# Minibinder design against a Mycobacteroides abscessus DUF732 domain-containing protein

Target sequence: MIRSITAAVVLALAFSPKAFADALDDQFVEHLRSVGIKVADSHMLVGNTAKTVCQMSQMGYGRAILVGAVQQDYPEYSDQTAGRFVSVAINNYCPS

Starting binder sequence: QSLLKELKEEFEEFKRNGGDDREGIARFLRKLEERYERAEARLRRLREEGDGSAAAEEEEDEIDIYIRMLRFLIRDKRSQLQQ

Here is the predicted structure of the unmutated complex.
């Protein structure tokens, strides 16, 4: 039945700014895991690291510096893992 | 919201007005350190006095990101002054 009115249900679930923000962080963590990055921290804190990466990228900081910023919060990440983190963070949180 | 925008605007002004000069970098670093101390105090007050509302949680998140940006910038500018 393709003429059902399902769009209203989707909009009702997106009314809360906090629920929307939490969903973005959950989606980000799923993306990290899909590329092999272990996530043991809270989704909110991981998302805040990623949002910080995006802000610093917009200020003109290059990739090597951004990798160091990720490793400040997650020192267990290798350069390669932190580099993937930077790429996923920019893709998910930076405005285009 | 406005905290991140203000920090970005100050960073751009710093680059125009003293970004290559050691005294300019030192002045900017001192401003960053003062903002960091105030932001930490604000976050502590929110955690102690906040009502757990969605608005309070949003403010905590914005300040958390702001503190992370300040920590990064402070480390970067301290390193530049040691060169």
């Amino acid at each position: 039945m393709i003429r059902s009115i399902t769009a209203a249900v989707v909009l009702a679930l997106a009314f809360s700014p906090k629920a929307f923000a939490d969903a973005l962080d959950d989606q980000f963590v799923e993306h990290l895991r899909s590329v092999g990055i272990k996530v043991a921290d809270s989704h909110m804190l991981v998302g805040n690291t990623a949002k910080t990466v995006c802000q610093m990228s917009q200020m003109g900081y290059g990739r090597a510096i951004l990798v160091g910023a990720v490793q400040q919060d997650y020192p267990e990440y290798s350069d390669q893992t932190a580099g993937r983190f930077v790429s996923v963070a920019i893709n998910n949180y930076c405005p285009s | 919201q406005s905290l991140l925008k203000e920090l970005k605007e100050e960073f751009e002004e710093f680059k125009r007005n003293g970004g290559d000069d050691r005294e300019g970098i030192a002045r900017f670093l001192r401003k960053l350190e003062e903002r960091y101390e105030r932001a930490e105090a604000r976050l502590r007050r929110l955690r102690e006095e906040g009502d757990g509302s969605a608005a309070a949680e949003e403010e905590e998140d914005e300040i958390d990101i702001y503190i992370r940006m300040l920590r990064f910038l402070i480390r970067d500018k301290r390193s530049q002054l040691q060169q």

The site on this DUF732 domain-containing protein was mostly helical. It included a nonpolar patch (target M56, M59, Y61, I65 and A69), polar residues beside it (target N48, T49, T52, Q55, Q58, Q72 and D73), and target K18. The 83-residue binder met it with helices 1 and 3.

Every structure and binding outcome here was computed, not measured. Each trial mutated the running best and was compared with it.

## Trial 1: A54D + D61S

In helix 3, binder A54 had no steady target contact, and binder D61 rested against target M44. Predicted binding under A54D + D61S was improved, and both mutations were carried forward.

D54 lay against target K18, while S61 hydrogen-bonded to target N48. An acid near a lysine and a small hydroxyl near an amide are both plausible gains, but neither was tested alone.

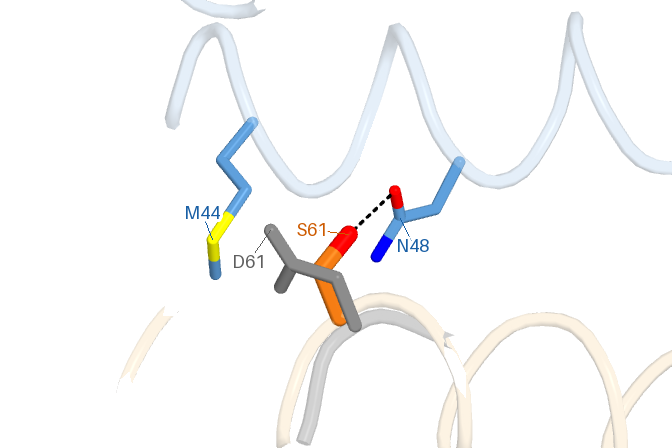
Binder D61S with target M44 and N48, showing the old side chain in gray, the new one in orange and target residues in blue. Only one of the repeated predictions is pictured each time, with dashes for its possible hydrogen bonds; some don't hold up in repeat predictions, and the text doesn't count them.

## Trial 2: L73N + D76Y

Binder L73, in helix 3, sat against target M56, M59 and Y61, and binder D76 hydrogen-bonded to that tyrosine. With L73N + D76Y in place, the binder was predicted to underperform the running best by a wide margin.

N73 hydrogen-bonded to target Y61, and Y76 leaned on target Y61 and I65. Binder F11 and F72 both lost touch with Y61. The new contacts probably could not replace the lost nonpolar packing.

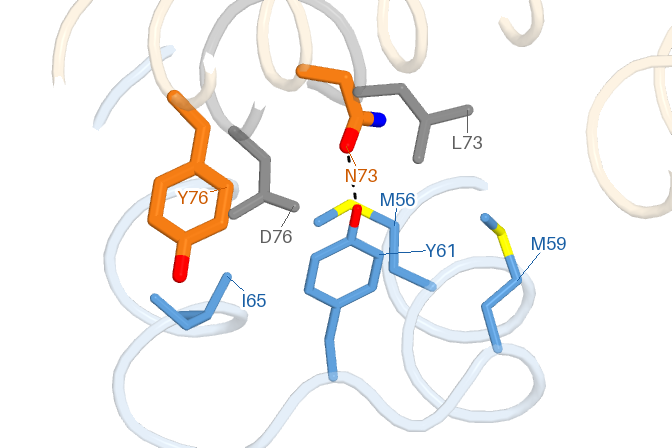
Binder L73N + D76Y with target M56, M59, Y61 and I65.

## Trial 3: F72W + L73M

Binder F72, in helix 3, covered target M56, Y61, I65 and A69, alongside L73 on target M56, M59 and Y61. Relative to the running best, F72W + L73M made a poorer predicted binder.

W72 kept the phenylalanine's partners, but M73 reached only target M59, and binder D76 lost its hydrogen bond. Either the bulkier ring or the unbranched methionine may have spoiled the fit.

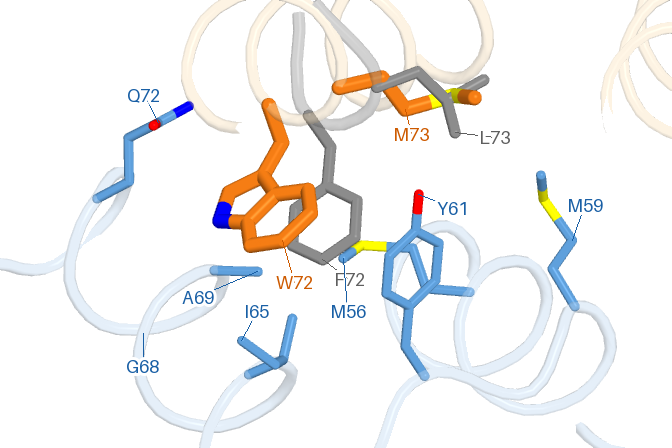
Binder F72W + L73M with target M56, M59, Y61, I65 and A69.

## Trial 4: F11H + R75G

Binder F11, in helix 1, lay against target M59 and Y61, while R75, in helix 3, hydrogen-bonded to target Q72. In the F11H + R75G variant, the modelled bond with the target was much weaker than in the running best.

H11 touched only M59, and G75 made no lasting contact. Histidine is more polar than phenylalanine and glycine tends to destabilize helices, so either could have contributed.

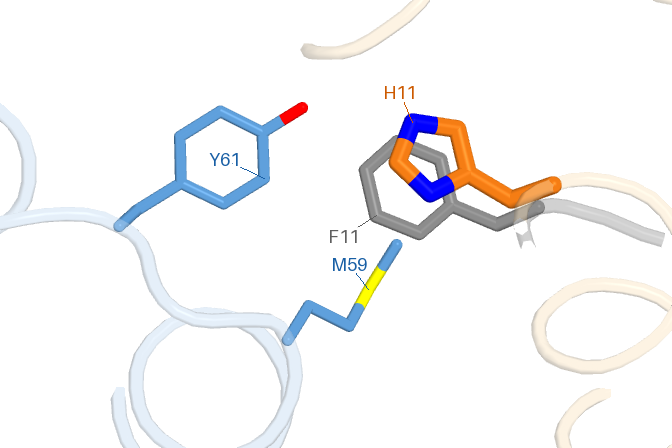
Binder F11H with target M59 and Y61.

## Trial 5: F11L + R75Q

These mutations replaced the same binder ring on target M59 and Y61 and the same arginine at target Q72. Predicted binding under F11L + R75Q was severely impaired.

L11 kept M59 but missed Y61, and Q75 only grazed Q72. This suggested that position 11 needed an aromatic ring's reach as well as nonpolar character, though R75Q clouded the comparison.

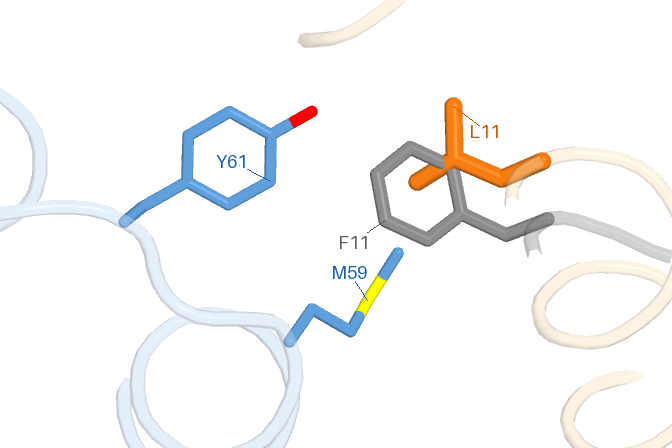
Binder F11L with target M59 and Y61.

## Trial 6: K8S + F11E

Binder K8, in helix 1, hydrogen-bonded to target Q55 and Q58 and shared target M59 with F11, which also met target Y61. With K8S + F11E in place, the modelled binder appeared to fall far short of the running best.

S8 kept only the M59 contact. E11 touched both M59 and Y61 and hydrogen-bonded to the tyrosine, but binder L73 came away from target M56 and M59. A charge on this nonpolar patch was probably costly, as the lost glutamine bonds may have been.

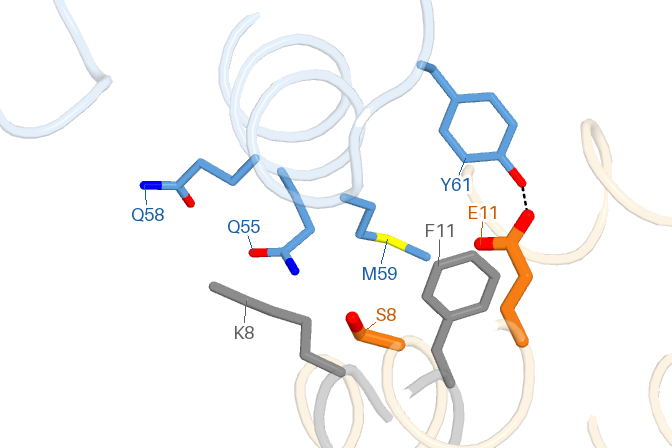
Binder K8S + F11E with target Q55, Q58, M59 and Y61.

## Trial 7: E58W + I65Q

In helix 3, binder E58 hydrogen-bonded to the backbone of target K18, and binder I65 rested on target N48 and K51. Relative to the running best, E58W + I65Q lowered predicted binding.

W58 lay against target P17, K18 and A21. Q65 hydrogen-bonded to N48 but left K51. Each mutation traded one kind of contact for another, and the pair could not show which trade was unfavorable.

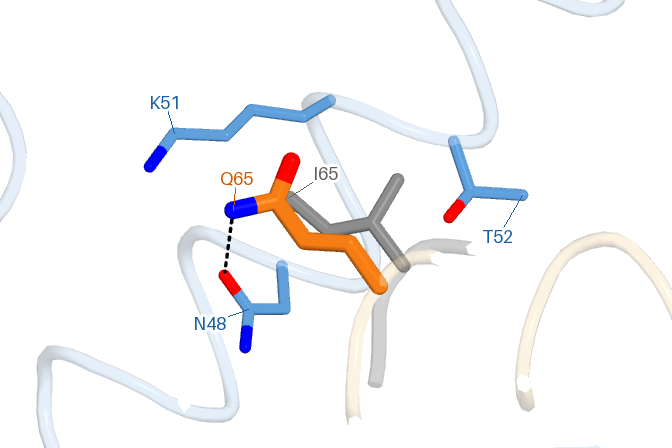
Binder I65Q with target N48, K51 and T52.

## Trial 8: E58W

This trial replaced only binder E58, the partner of the target K18 backbone. In the E58W variant, the computed bond with the target was weaker than in the running best.

W58 again lay against target P17, K18 and A21. That added surface apparently did not repay the loss of a hydrogen bond and of an acid near the lysine.

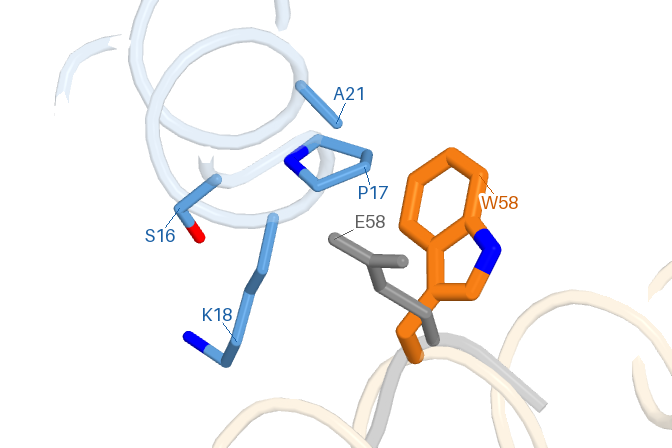
Binder E58W with target S16, P17, K18 and A21.

## Trial 9: R30P

Binder R30 sat in helix 2 with no steady target contact. Predicted binding under R30P was greatly impaired.

P30 did not touch the target either, yet binder M69 and L73 both lost target M56. Proline disrupts helical hydrogen bonding, so it may have distorted the fold supporting helix 3.

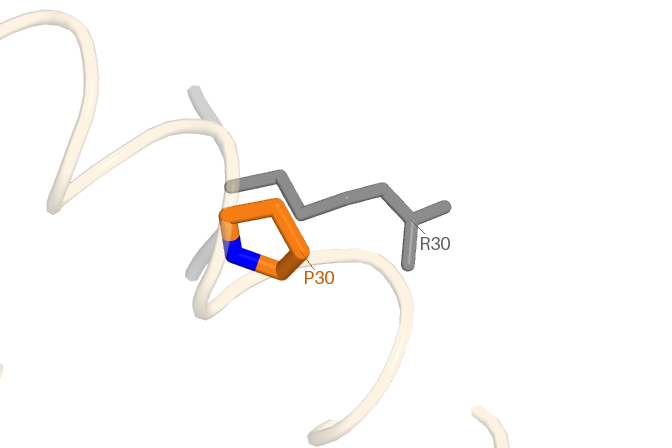
Binder R30P, with no target residue close enough to draw.

## Trial 10: E58A + L73N

Binder E58 held the target K18 backbone, and L73 nestled against target M56, M59 and Y61. With E58A + L73N in place, the binder was expected to trail the running best badly.

A58 made no stable contact, and N73 again exchanged packing for a hydrogen bond to Y61. The echo of trial 2 suggested that asparagine suited this patch poorly, although it was never tested alone.

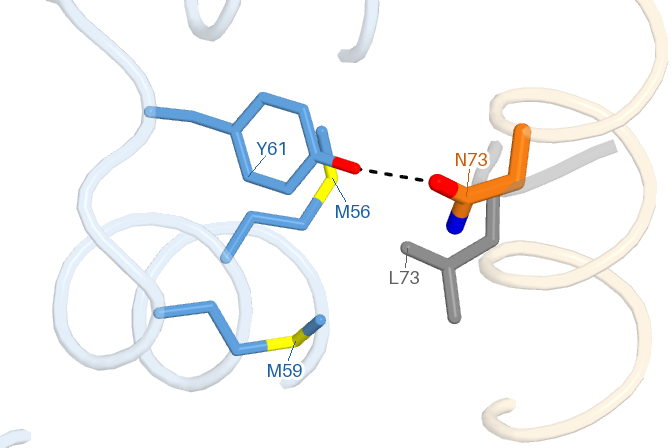
Binder L73N with target M56, M59 and Y61.

## Trial 11: E57R + F72M

Binder E57, in helix 3, formed a salt bridge with target K18, and F72 covered target M56, Y61, I65 and A69. Relative to the running best, E57R + F72M gave a roughly equivalent predicted binder, and it was not adopted.

R57 put a positive charge near K18, while M72 touched target M56, A69 and Q72. Binder R71 gained a salt bridge to target D73. Neither the E57 salt bridge nor the ring seemed essential, though a gain could have masked a loss.

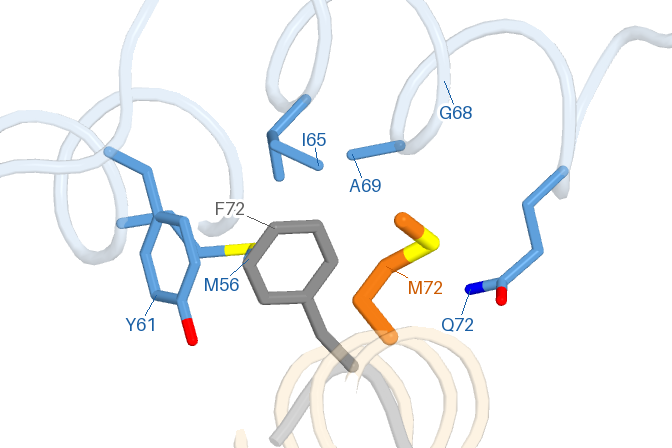
Binder F72M with target M56, Y61, I65, A69 and Q72.

## Trial 12: F11N

Binder F11, lying on target M59 and Y61, was mutated alone. In the F11N variant, the predicted bond with the target was far weaker than in the running best.

N11 touched only M59. Binder L73 lost M59, and binder D76 lost its hydrogen bond to Y61. The large nonpolar ring probably both covered this patch and steadied its helix 3 neighbors.

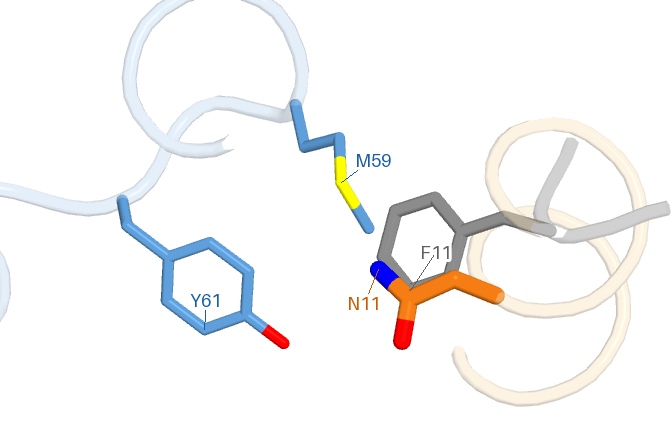
Binder F11N with target M59 and Y61.

## Trial 13: K8R + R68E

Binder K8 hydrogen-bonded to target Q55 and Q58. Binder R68, in helix 3, lay along target N48 and T52, hydrogen-bonded to target T49 and formed a salt bridge with target D73. Computed binding under K8R + R68E was sharply impaired.

R8 kept Q55 but lost Q58. E68 hydrogen-bonded to T52 but placed a negative charge near D73. Repulsion was a likely cause, though K8R may have contributed.

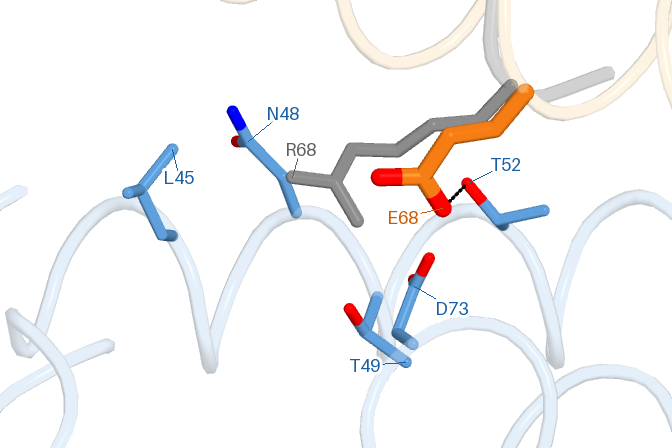
Binder R68E with target N48, T49, T52 and D73.

## Trial 14: L73I

This mutation swapped binder L73, in contact with target M56, M59 and Y61, for its isomer. With L73I in place, the binder was predicted to underperform the running best.

I73 reached only M59. Isoleucine is similarly nonpolar but branches closer to the backbone, so shape probably mattered here.

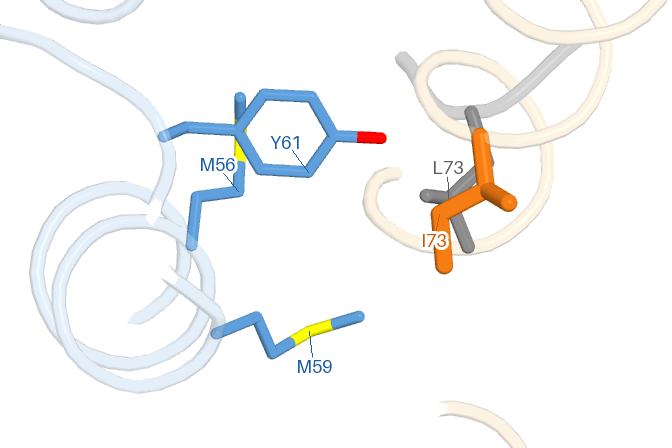
Binder L73I with target M56, M59 and Y61.

## Trial 15: R68H

Binder R68, which spanned target N48, T49, T52 and D73, was mutated alone. Relative to the running best, R68H made a much poorer predicted binder.

H68 touched T52 and hydrogen-bonded to D73, but lost N48, T49 and the salt bridge. A new bridge from binder R71 to target D73 did not compensate. Arginine's length and charge both seemed important.

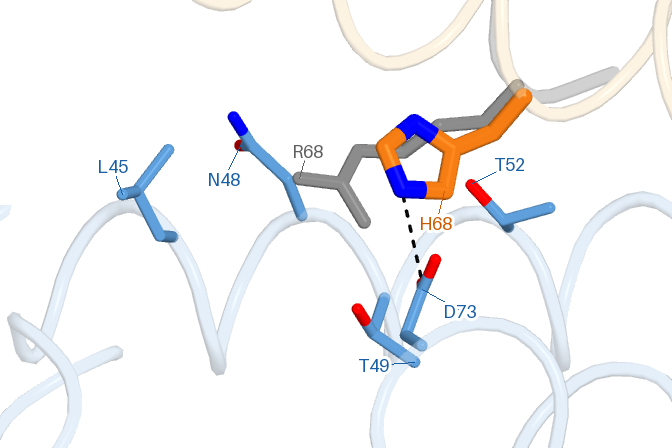
Binder R68H with target N48, T49, T52 and D73.

## Trial 16: F11H

Histidine replaced binder F11 on target M59 and Y61, this time with binder R75 intact. In the F11H variant, the modelled bond with the target was much weaker than in the running best.

H11 missed Y61, and binder L73 lost target M56. This mutation alone could therefore account for trial 4, probably because a smaller, polar ring covered the patch poorly.

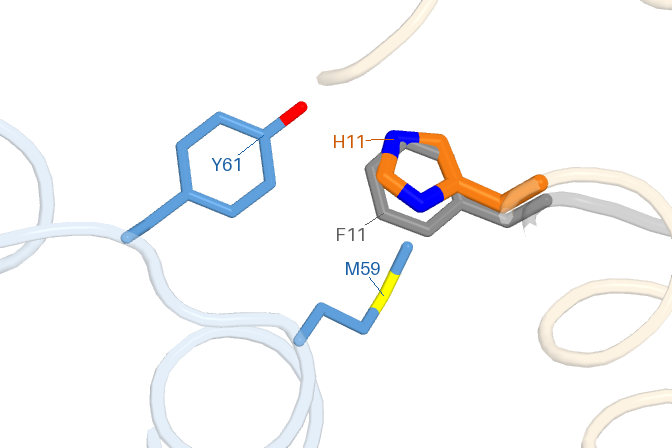
Binder F11H with target M59 and Y61.

## Trial 17: F72I

Binder F72, resting on target M56, Y61, I65 and A69, was mutated alone. Predicted binding under F72I was improved, and the mutation was kept.

I72 touched only target M56 and A69, so the contacts did not explain the gain. A compact aliphatic side chain may have fitted more comfortably, consistent with the tolerated methionine variant and the poorer tryptophan variant.

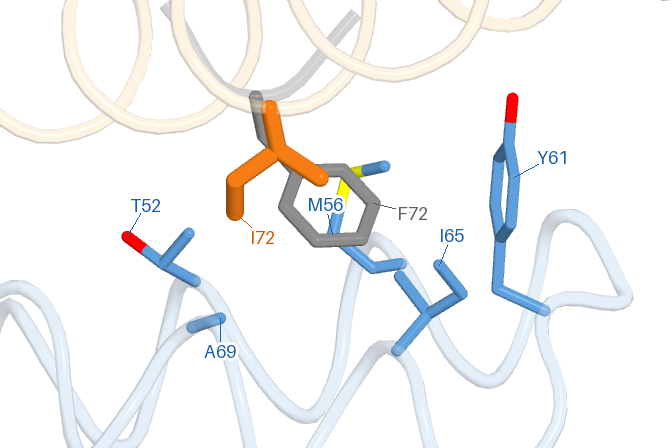
Binder F72I with target T52, M56, Y61, I65 and A69.

## Final design

The overall best carried A54D + D61S + F72I. It was predicted to bind far better than the starting design, with a confidently modelled interface.

Final binder sequence: QSLLKELKEEFEEFKRNGGDDREGIARFLRKLEERYERAEARLRRLREEGDGSDAAEEEESEIDIYIRMLRILIRDKRSQLQQ

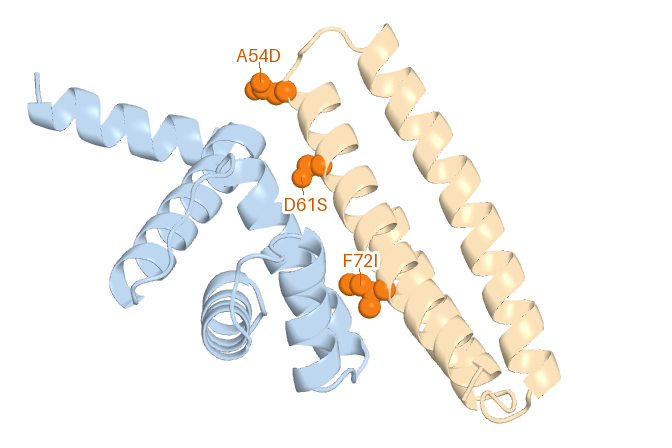
The final complex, with the target in pale blue, the binder in pale orange and side chains that differ from the start as orange spheres.

## What the target wants from a binder

The predictions favored nonpolar side chains of particular shapes on the patch around target M56, M59, Y61 and A69: phenylalanine at binder position 11, leucine at 73 and compact isoleucine at 72. Beside the patch, they favored long, positive binder R68 reaching target T49 and D73.

Near target K18 and N48, they favored keeping binder E58 and adding D54 and S61 as a pair. Binder K8, I65, R75 and D76 were changed only in combinations, so their individual importance remained uncertain.

The predictions argued against polar or smaller residues at binder position 11, replacing the leucine at 73, a short or acidic residue at 68, tryptophan at 58, and proline within helix 2. New hydrogen bonds did not rescue designs that gave up the central nonpolar packing.